Shaping a minibinder for a Flavobacterium protein

The target is a Flavobacterium protein containing a phage tail assembly chaperone-like domain. Its binding site combines a helix near the start of the chain shown with a long loop at its end.

Target sequence: MKSNDAILENVKLTRNTLLTDSDWSQVPDSPLSEEKKAEWQKYRQELRDLTTLDNLATVIWPTKPL

The starting binder, 94 residues long: SNLNSEEAEEIEIRSVTKELNEAQQTIAIYLEELEGGESVYSDSEIISIATDTQTEFQSYKEKYPDDSDLQAMINQFLQFLAVVIEELEEELSQ

The two are predicted to dock like this:
């Protein structure tokens, strides 16, 4: 598909937004339990892993912790 | 015990995210099959599928206006669908 690079760039921009919006979960004095903090860390790691993708069929957006 | 409206909304939003992932994967696979000459669907059938999908996800976007992360994911997906439609329409015109 000829527009693949543009689509993947939009994926990166969206991923950066989701990372920024979840920065609060990583502050050192967060009241989150260790379990909840680990769930947010997993979510953020899955977002970071999106930037290594070359194939749109493998883009999977993680869901936020409840 | 009943789920309150906030808990029900969060469950629905997680379901929408999963639906988005499934739809994006499916359409991306259809496009790969089309380019490889192995597609079950024609260009016009994939355009119809992408158009119906846009309508569905525009509806989700309007339903959950306060979830900015969902809005961003849906906006990205709507743009992907728009590019798919535009490219297939261009191919049909050739």
């Amino acid at each position: 598909m000829k527009s693949n690079d543009a689509i993947l760039e939009n994926v990166k921009l969206t991923r950066n937004t989701l990372l920024t919006d979840s920065d609060w979960s990583q502050v050192p004095d967060s009241p989150l339990s260790e379990e909840k903090k680990a769930e947010w860390q997993k979510y953020r790691q899955e977002l970071r892993d999106l930037t290594t993708l070359d194939n749109l069929a493998t883009v999977i957006w993680p869901t936020k912790p409840l | 015990s009943n789920l309150n409206s906030e808990e029900a909304e969060e469950i629905e939003i997680r379901s929408v995210t999963k639906e988005l992932n499934e739809a994006q994967q499916t359409i991306a696979i259809y496009l790969e099959e089309l380019e490889g000459g192995e597609s079950v669907y024609s260009d016009s059938e994939i355009i119809s599928i992408a158009t119906d999908t846009q309508t569905e996800f525009q509806s989700y976007k309007e339903k959950y206006p306060d979830d900015s992360d969902l809005q961003a994911m849906i906006n990205q997906f709507l743009q992907f669908l728009a590019v798919v439609i535009e490219e297939l329409e261009e191919e049909l015109s050739q």

The binder's first helix follows the target loop from Asn55 to Leu66, while its third lies along the target helix. Both meet the target's Trp61. All structures and outcomes here are computed predictions, unverified by experiment. Each design changes the best binder so far, called the reference.

Q: Does changing leucine 20 to arginine, glutamine 76 to arginine, valine 83 to isoleucine and glutamate 87 to asparagine damage the interface?

A: Yes, binding likely suffers badly. Binder Gln76 and Glu87 originally hydrogen-bond to target Trp61 and Ser3. The variant cannot be placed reliably, so the fate of those bonds is unknown.

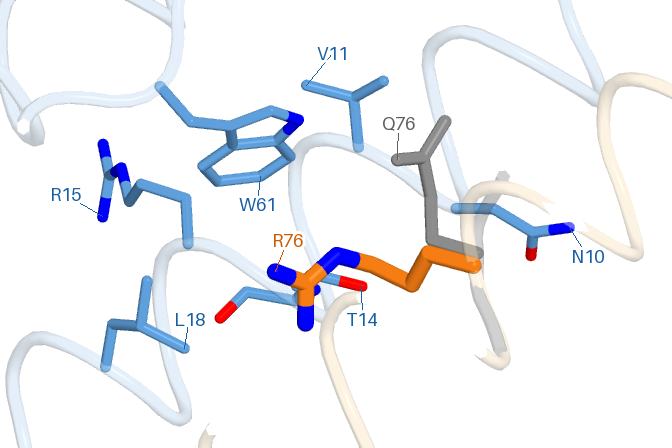
Glutamine 76 to arginine, overlaid on the reference pose near target Asn10 and Trp61, with the old side chain gray, the new orange and target residues blue. Throughout, dashed lines are the polar contacts of just the one model drawn; some don't hold up in repeat predictions, and the text doesn't count them.

Q: Are arginine 14 to glutamate, lysine 18 to methionine, glutamine 76 to tyrosine and phenylalanine 80 to methionine tolerated?

A: No, predicted affinity falls sharply. Binder position 14 loses hydrogen bonds to target Thr63 and the Lys64 backbone, and position 76 trades its bond to target Trp61 for packing. Those polar losses may matter, though both methionines also give up contacts.

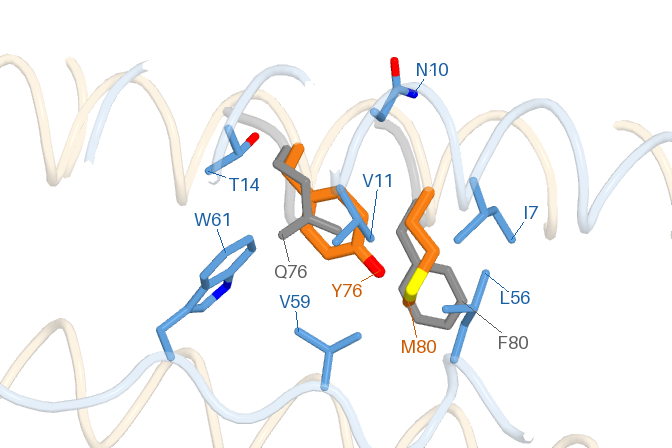
Glutamine 76 to tyrosine and phenylalanine 80 to methionine, near target Ile7 and Trp61.

Q: Do alanine 28 to tyrosine and phenylalanine 80 to leucine make a weaker or stronger partner?

A: Neither, the prediction suggests, so the reference stays. Binder Tyr28 touches the same target residues as alanine, Leu56 and Ala57. Binder Leu80 keeps only target Ile7, which may be the contact that counts there.

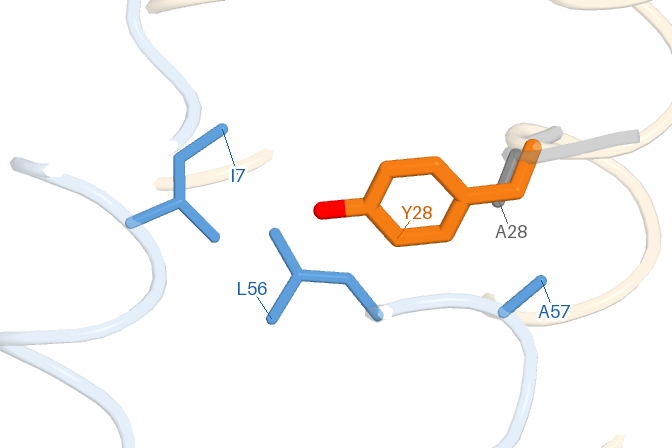
Alanine 28 to tyrosine, beside target Leu56 and Ala57.

Q: Do glutamate 10 to leucine, asparagine 21 to glutamine, alanine 28 to glycine and valine 83 to threonine harm binding?

A: Yes, predicted binding is far worse, with no dependable pose. Lengthening binder Asn21 could spoil its hydrogen bond to the target's Trp61 backbone, and glycine can destabilize a helix, but neither cause is isolated.

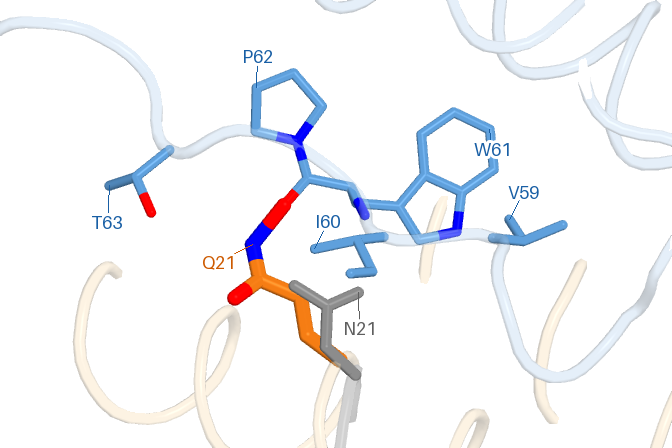
Asparagine 21 to glutamine, near target Ile60 and Trp61.

Q: Does affinity survive arginine 14 to tyrosine, glutamine 24 to lysine, glutamine 76 to phenylalanine and valine 83 to leucine?

A: No, a large loss is predicted. The variant's placement is uncertain, but phenylalanine cannot reproduce the hydrogen bond from binder Gln76 to target Trp61.

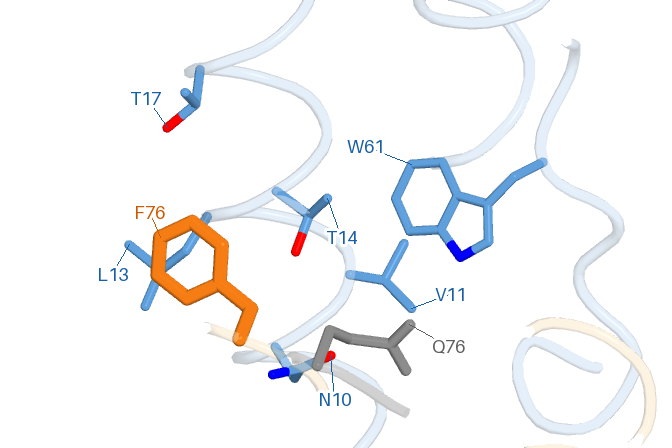
Glutamine 76 to phenylalanine, near target Asn10, Thr14 and Trp61.

Q: Is the binder weaker or stronger with arginine 14 to proline, glutamine 25 to aspartate, glutamate 32 to glycine and aspartate 69 to glutamate?

A: Much weaker, by prediction, and no convincing complex emerges. Proline and glycine may unsettle the first helix, where all three replaced residues hydrogen-bond to the target loop.

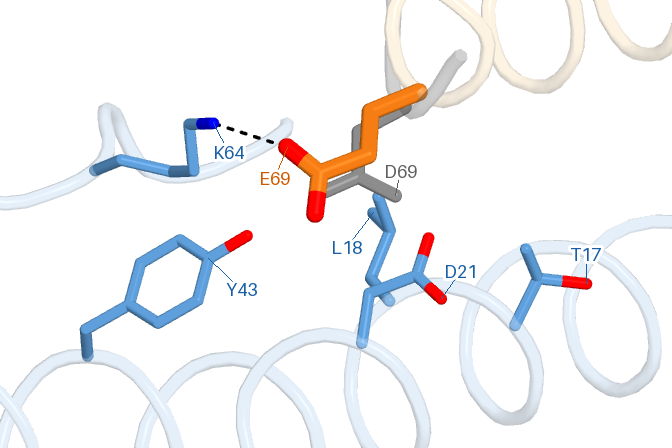
Aspartate 69 to glutamate, near target Asp21 and Lys64.

Q: Would leucine 20 to methionine, glutamate 32 to isoleucine, glutamate 35 to valine and glutamate 87 to arginine damage the interface?

A: Yes, modelled binding suffers greatly. In the reference, these glutamates hydrogen-bond to target Asn55, Met1 and Ser3. Replacing all three may release that end of the interface, though there is no trustworthy pose to check.

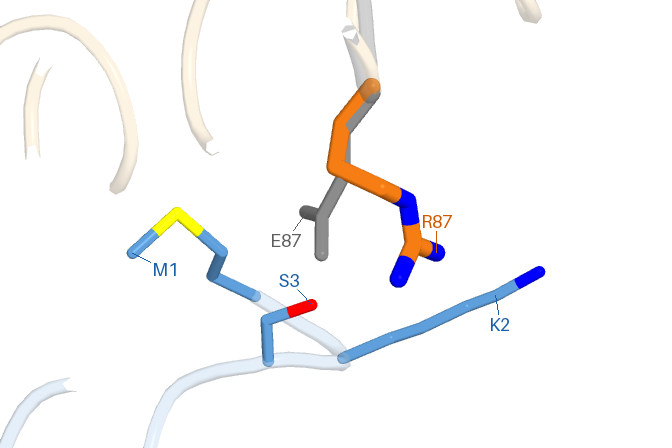
Glutamate 87 to arginine, overlaid on the reference pose near target Met1, Lys2 and Ser3.

Q: Are glutamine 76 to asparagine and glutamine 79 to phenylalanine tolerated without loss of affinity?

A: Yes, and predicted affinity even improves, making this the reference. Binder Gln79 only grazes target Asn10, whereas the phenylalanine ring rests against Ala6, Ile7 and Asn10. The binder's shorter Asn76 touches target Thr14 and hydrogen-bonds to the Val11 backbone instead of Trp61. Together they plausibly fit the target helix more closely.

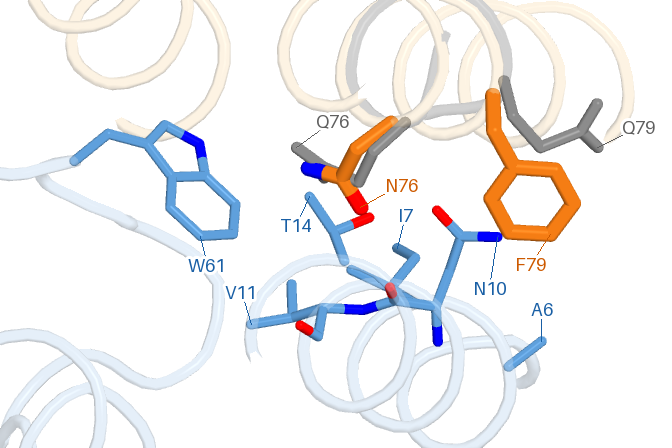
Glutamine 76 to asparagine and glutamine 79 to phenylalanine, along target Ala6, Asn10 and Val11.

Q: Do glutamine 24 to serine, glutamate 32 to leucine, glutamate 62 to alanine and methionine 73 to isoleucine weaken or strengthen binding?

A: Apparently neither in the prediction, so they are not kept. Binder Ile73 covers target Leu18 and Trp61 as methionine does. Binder position 32 loses its bond to target Asn55, which seems dispensable.

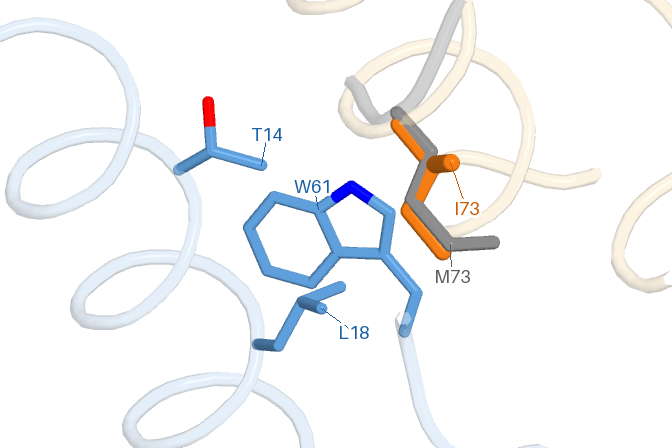
Methionine 73 to isoleucine, beside target Leu18 and Trp61.

Q: Do arginine 14 to glutamine, alanine 72 to threonine, methionine 73 to isoleucine and phenylalanine 77 to histidine hurt the interface?

A: No, binding is predicted to benefit, and all four enter the reference. Binder Gln14 preserves the bond to the target's Lys64 backbone, and Ile73 keeps methionine's contacts. Binder Thr72 settles against target Thr14 and Thr17, which alanine hardly reaches, while binder His77 gains contact with target Trp61. This added packing may explain the improvement.

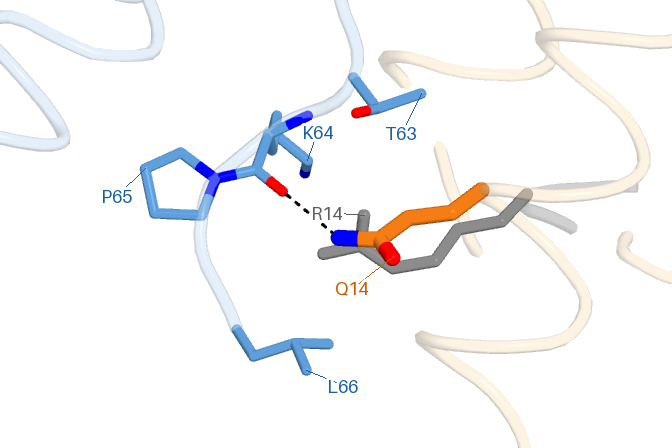
Arginine 14 to glutamine, near target Thr63, Lys64 and Leu66.

Q: Can the binder take asparagine 21 to alanine and phenylalanine 79 to isoleucine without losing affinity?

A: No, computed affinity drops. Alanine lacks the amide that bonds to the target's Trp61 backbone, and isoleucine does not reach target Ala6 as the ring does. Either loss could be responsible.

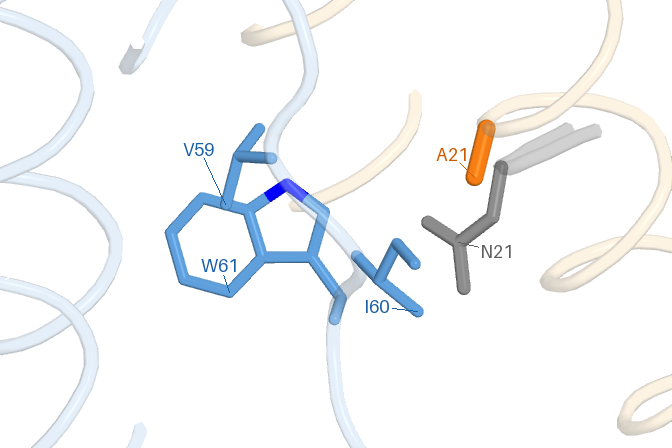
Asparagine 21 to alanine, beside target Ile60 and Trp61.

Q: Is the variant with glutamine 14 to tyrosine and asparagine 76 to histidine a weaker or stronger partner?

A: Weaker, it is predicted. Binder Tyr14 loses target Leu66 and the Lys64 backbone bond. In this reference, binder Asn76 bridges target Asn10 and Trp61 with hydrogen bonds, and histidine keeps only the bond to Asn10.

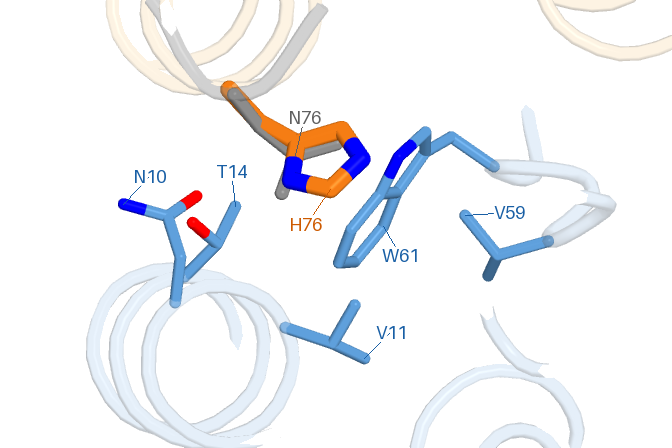
Asparagine 76 to histidine, near target Asn10 and Trp61.

Q: Do aspartate 52 to glutamate and phenylalanine 80 to tyrosine damage the interface?

A: No, predicted binding holds, and the reference is unchanged. Binder position 52 makes no lasting target contact, and either ring at 80 lies against target Ile7 and Ala57.

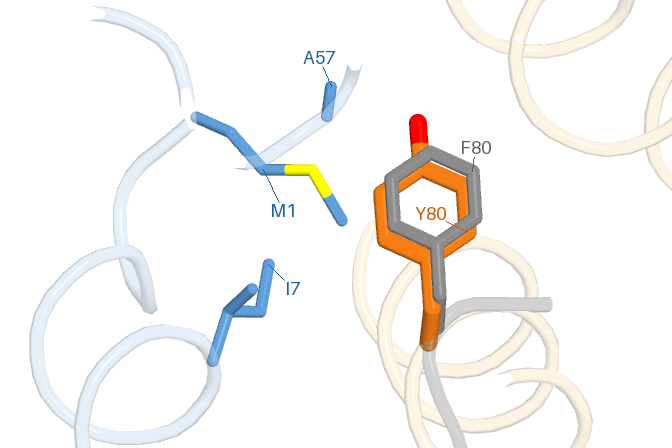
Phenylalanine 80 to tyrosine, beside target Ile7 and Ala57.

Q: Are glutamine 24 to threonine, aspartate 69 to arginine, asparagine 76 to tyrosine and phenylalanine 79 to leucine tolerated?

A: No, expected affinity falls steeply. Binder positions 24 and 76 lose their hydrogen bonds, a plausible cause. Binder Arg69 pairs with target Asp21 but sits near the positive Lys64, merely swapping which neighbor attracts and which repels.

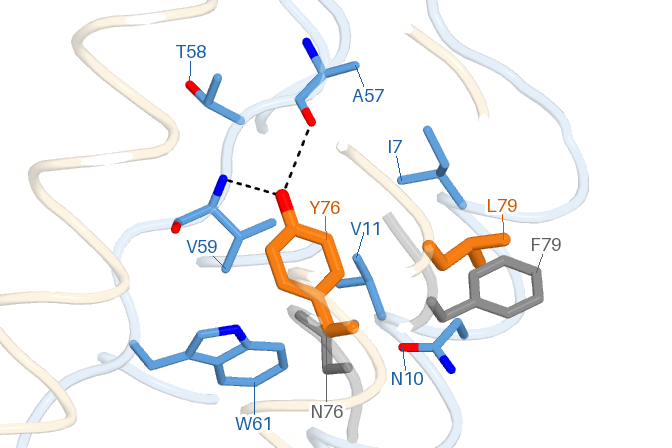
Asparagine 76 to tyrosine and phenylalanine 79 to leucine, near target Asn10 and Trp61.

Q: Is binding weaker or stronger after glutamine 25 to asparagine, alanine 28 to tyrosine, asparagine 76 to isoleucine and glutamate 87 to alanine?

A: Far weaker, as modelled, with no credible pose. Nonpolar side chains at binder positions 76 and 87 cannot keep the hydrogen bonds to target Asn10, Trp61 and Ser3, which may contribute.

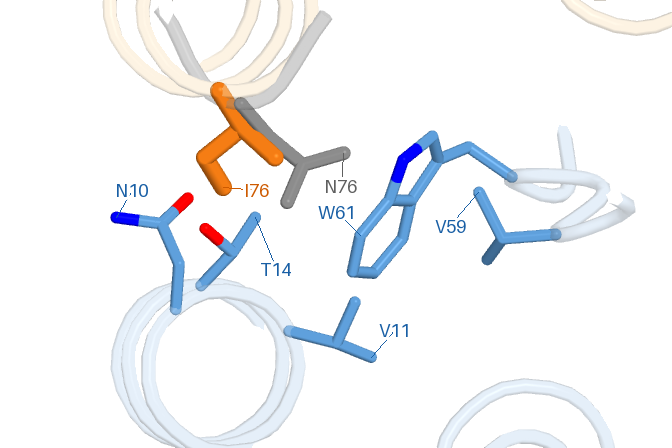
Asparagine 76 to isoleucine, overlaid on the reference pose near target Asn10 and Trp61.

Q: Would asparagine 21 to threonine, isoleucine 73 to arginine, valine 83 to phenylalanine and glutamate 87 to aspartate harm the interface?

A: Yes, predicted binding suffers severely, and the pose is unresolved. One suspect is arginine's charge, placed where binder Ile73 meets the target's hydrophobic Leu18 and Trp61.

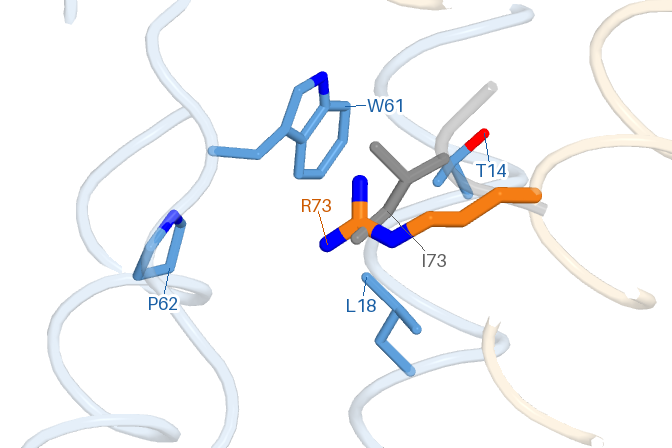
Isoleucine 73 to arginine, near target Leu18 and Trp61.

Q: Is affinity preserved with glutamine 14 to asparagine, glutamine 24 to tyrosine, glutamate 32 to isoleucine and aspartate 69 to glutamate?

A: No, it is predicted to decline. The binder's shorter Asn14 keeps its backbone bond but loses target Leu66, and binder Tyr24 exchanges a bond to the target's Ala57 backbone for packing. Binder Glu69 keeps aspartate's partners, so its contacts offer no explanation.

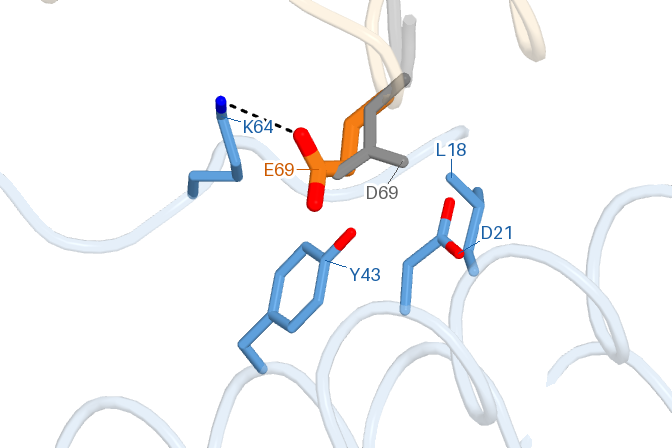
Aspartate 69 to glutamate, beside target Leu18, Asp21 and Lys64.

The best design overall combines glutamine 76 to asparagine and glutamine 79 to phenylalanine with arginine 14 to glutamine, alanine 72 to threonine, methionine 73 to isoleucine and phenylalanine 77 to histidine.

Its sequence: SNLNSEEAEEIEIQSVTKELNEAQQTIAIYLEELEGGESVYSDSEIISIATDTQTEFQSYKEKYPDDSDLQTIINNHLFFLAVVIEELEEELSQ

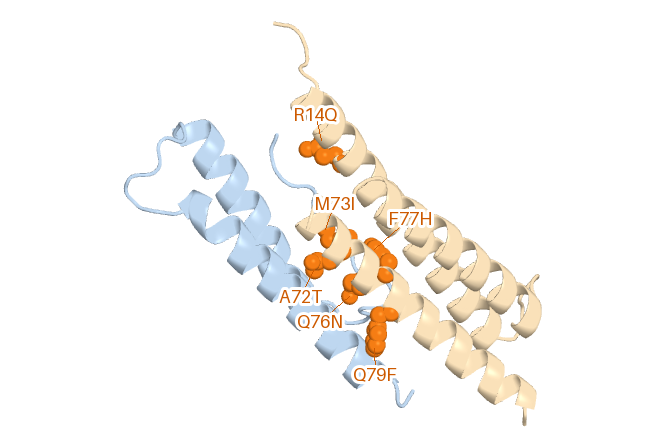
The final complex, with the target pale blue, the binder pale orange and changed side chains as orange spheres.

The predictions favor a binder that surrounds the target's Trp61 and offers hydrogen bonds to the neighboring loop backbone. On the binder's first helix, that means the amides Gln14, Asn21 and Gln24. On its third, they favor a compact, polar Asn76, packing from Thr72, His77 and Phe79, and Glu87 reaching target Ser3. Binder position 73 accepts hydrophobic methionine or isoleucine, and position 80 accepts leucine or an aromatic ring against target Ile7.

The predictions disfavor designs with bulky or nonpolar residues at binder position 76, a charge at 73, a replacement for Asn21, or proline or glycine in the first helix. Because the changes come in groups, each of these preferences remains an inference.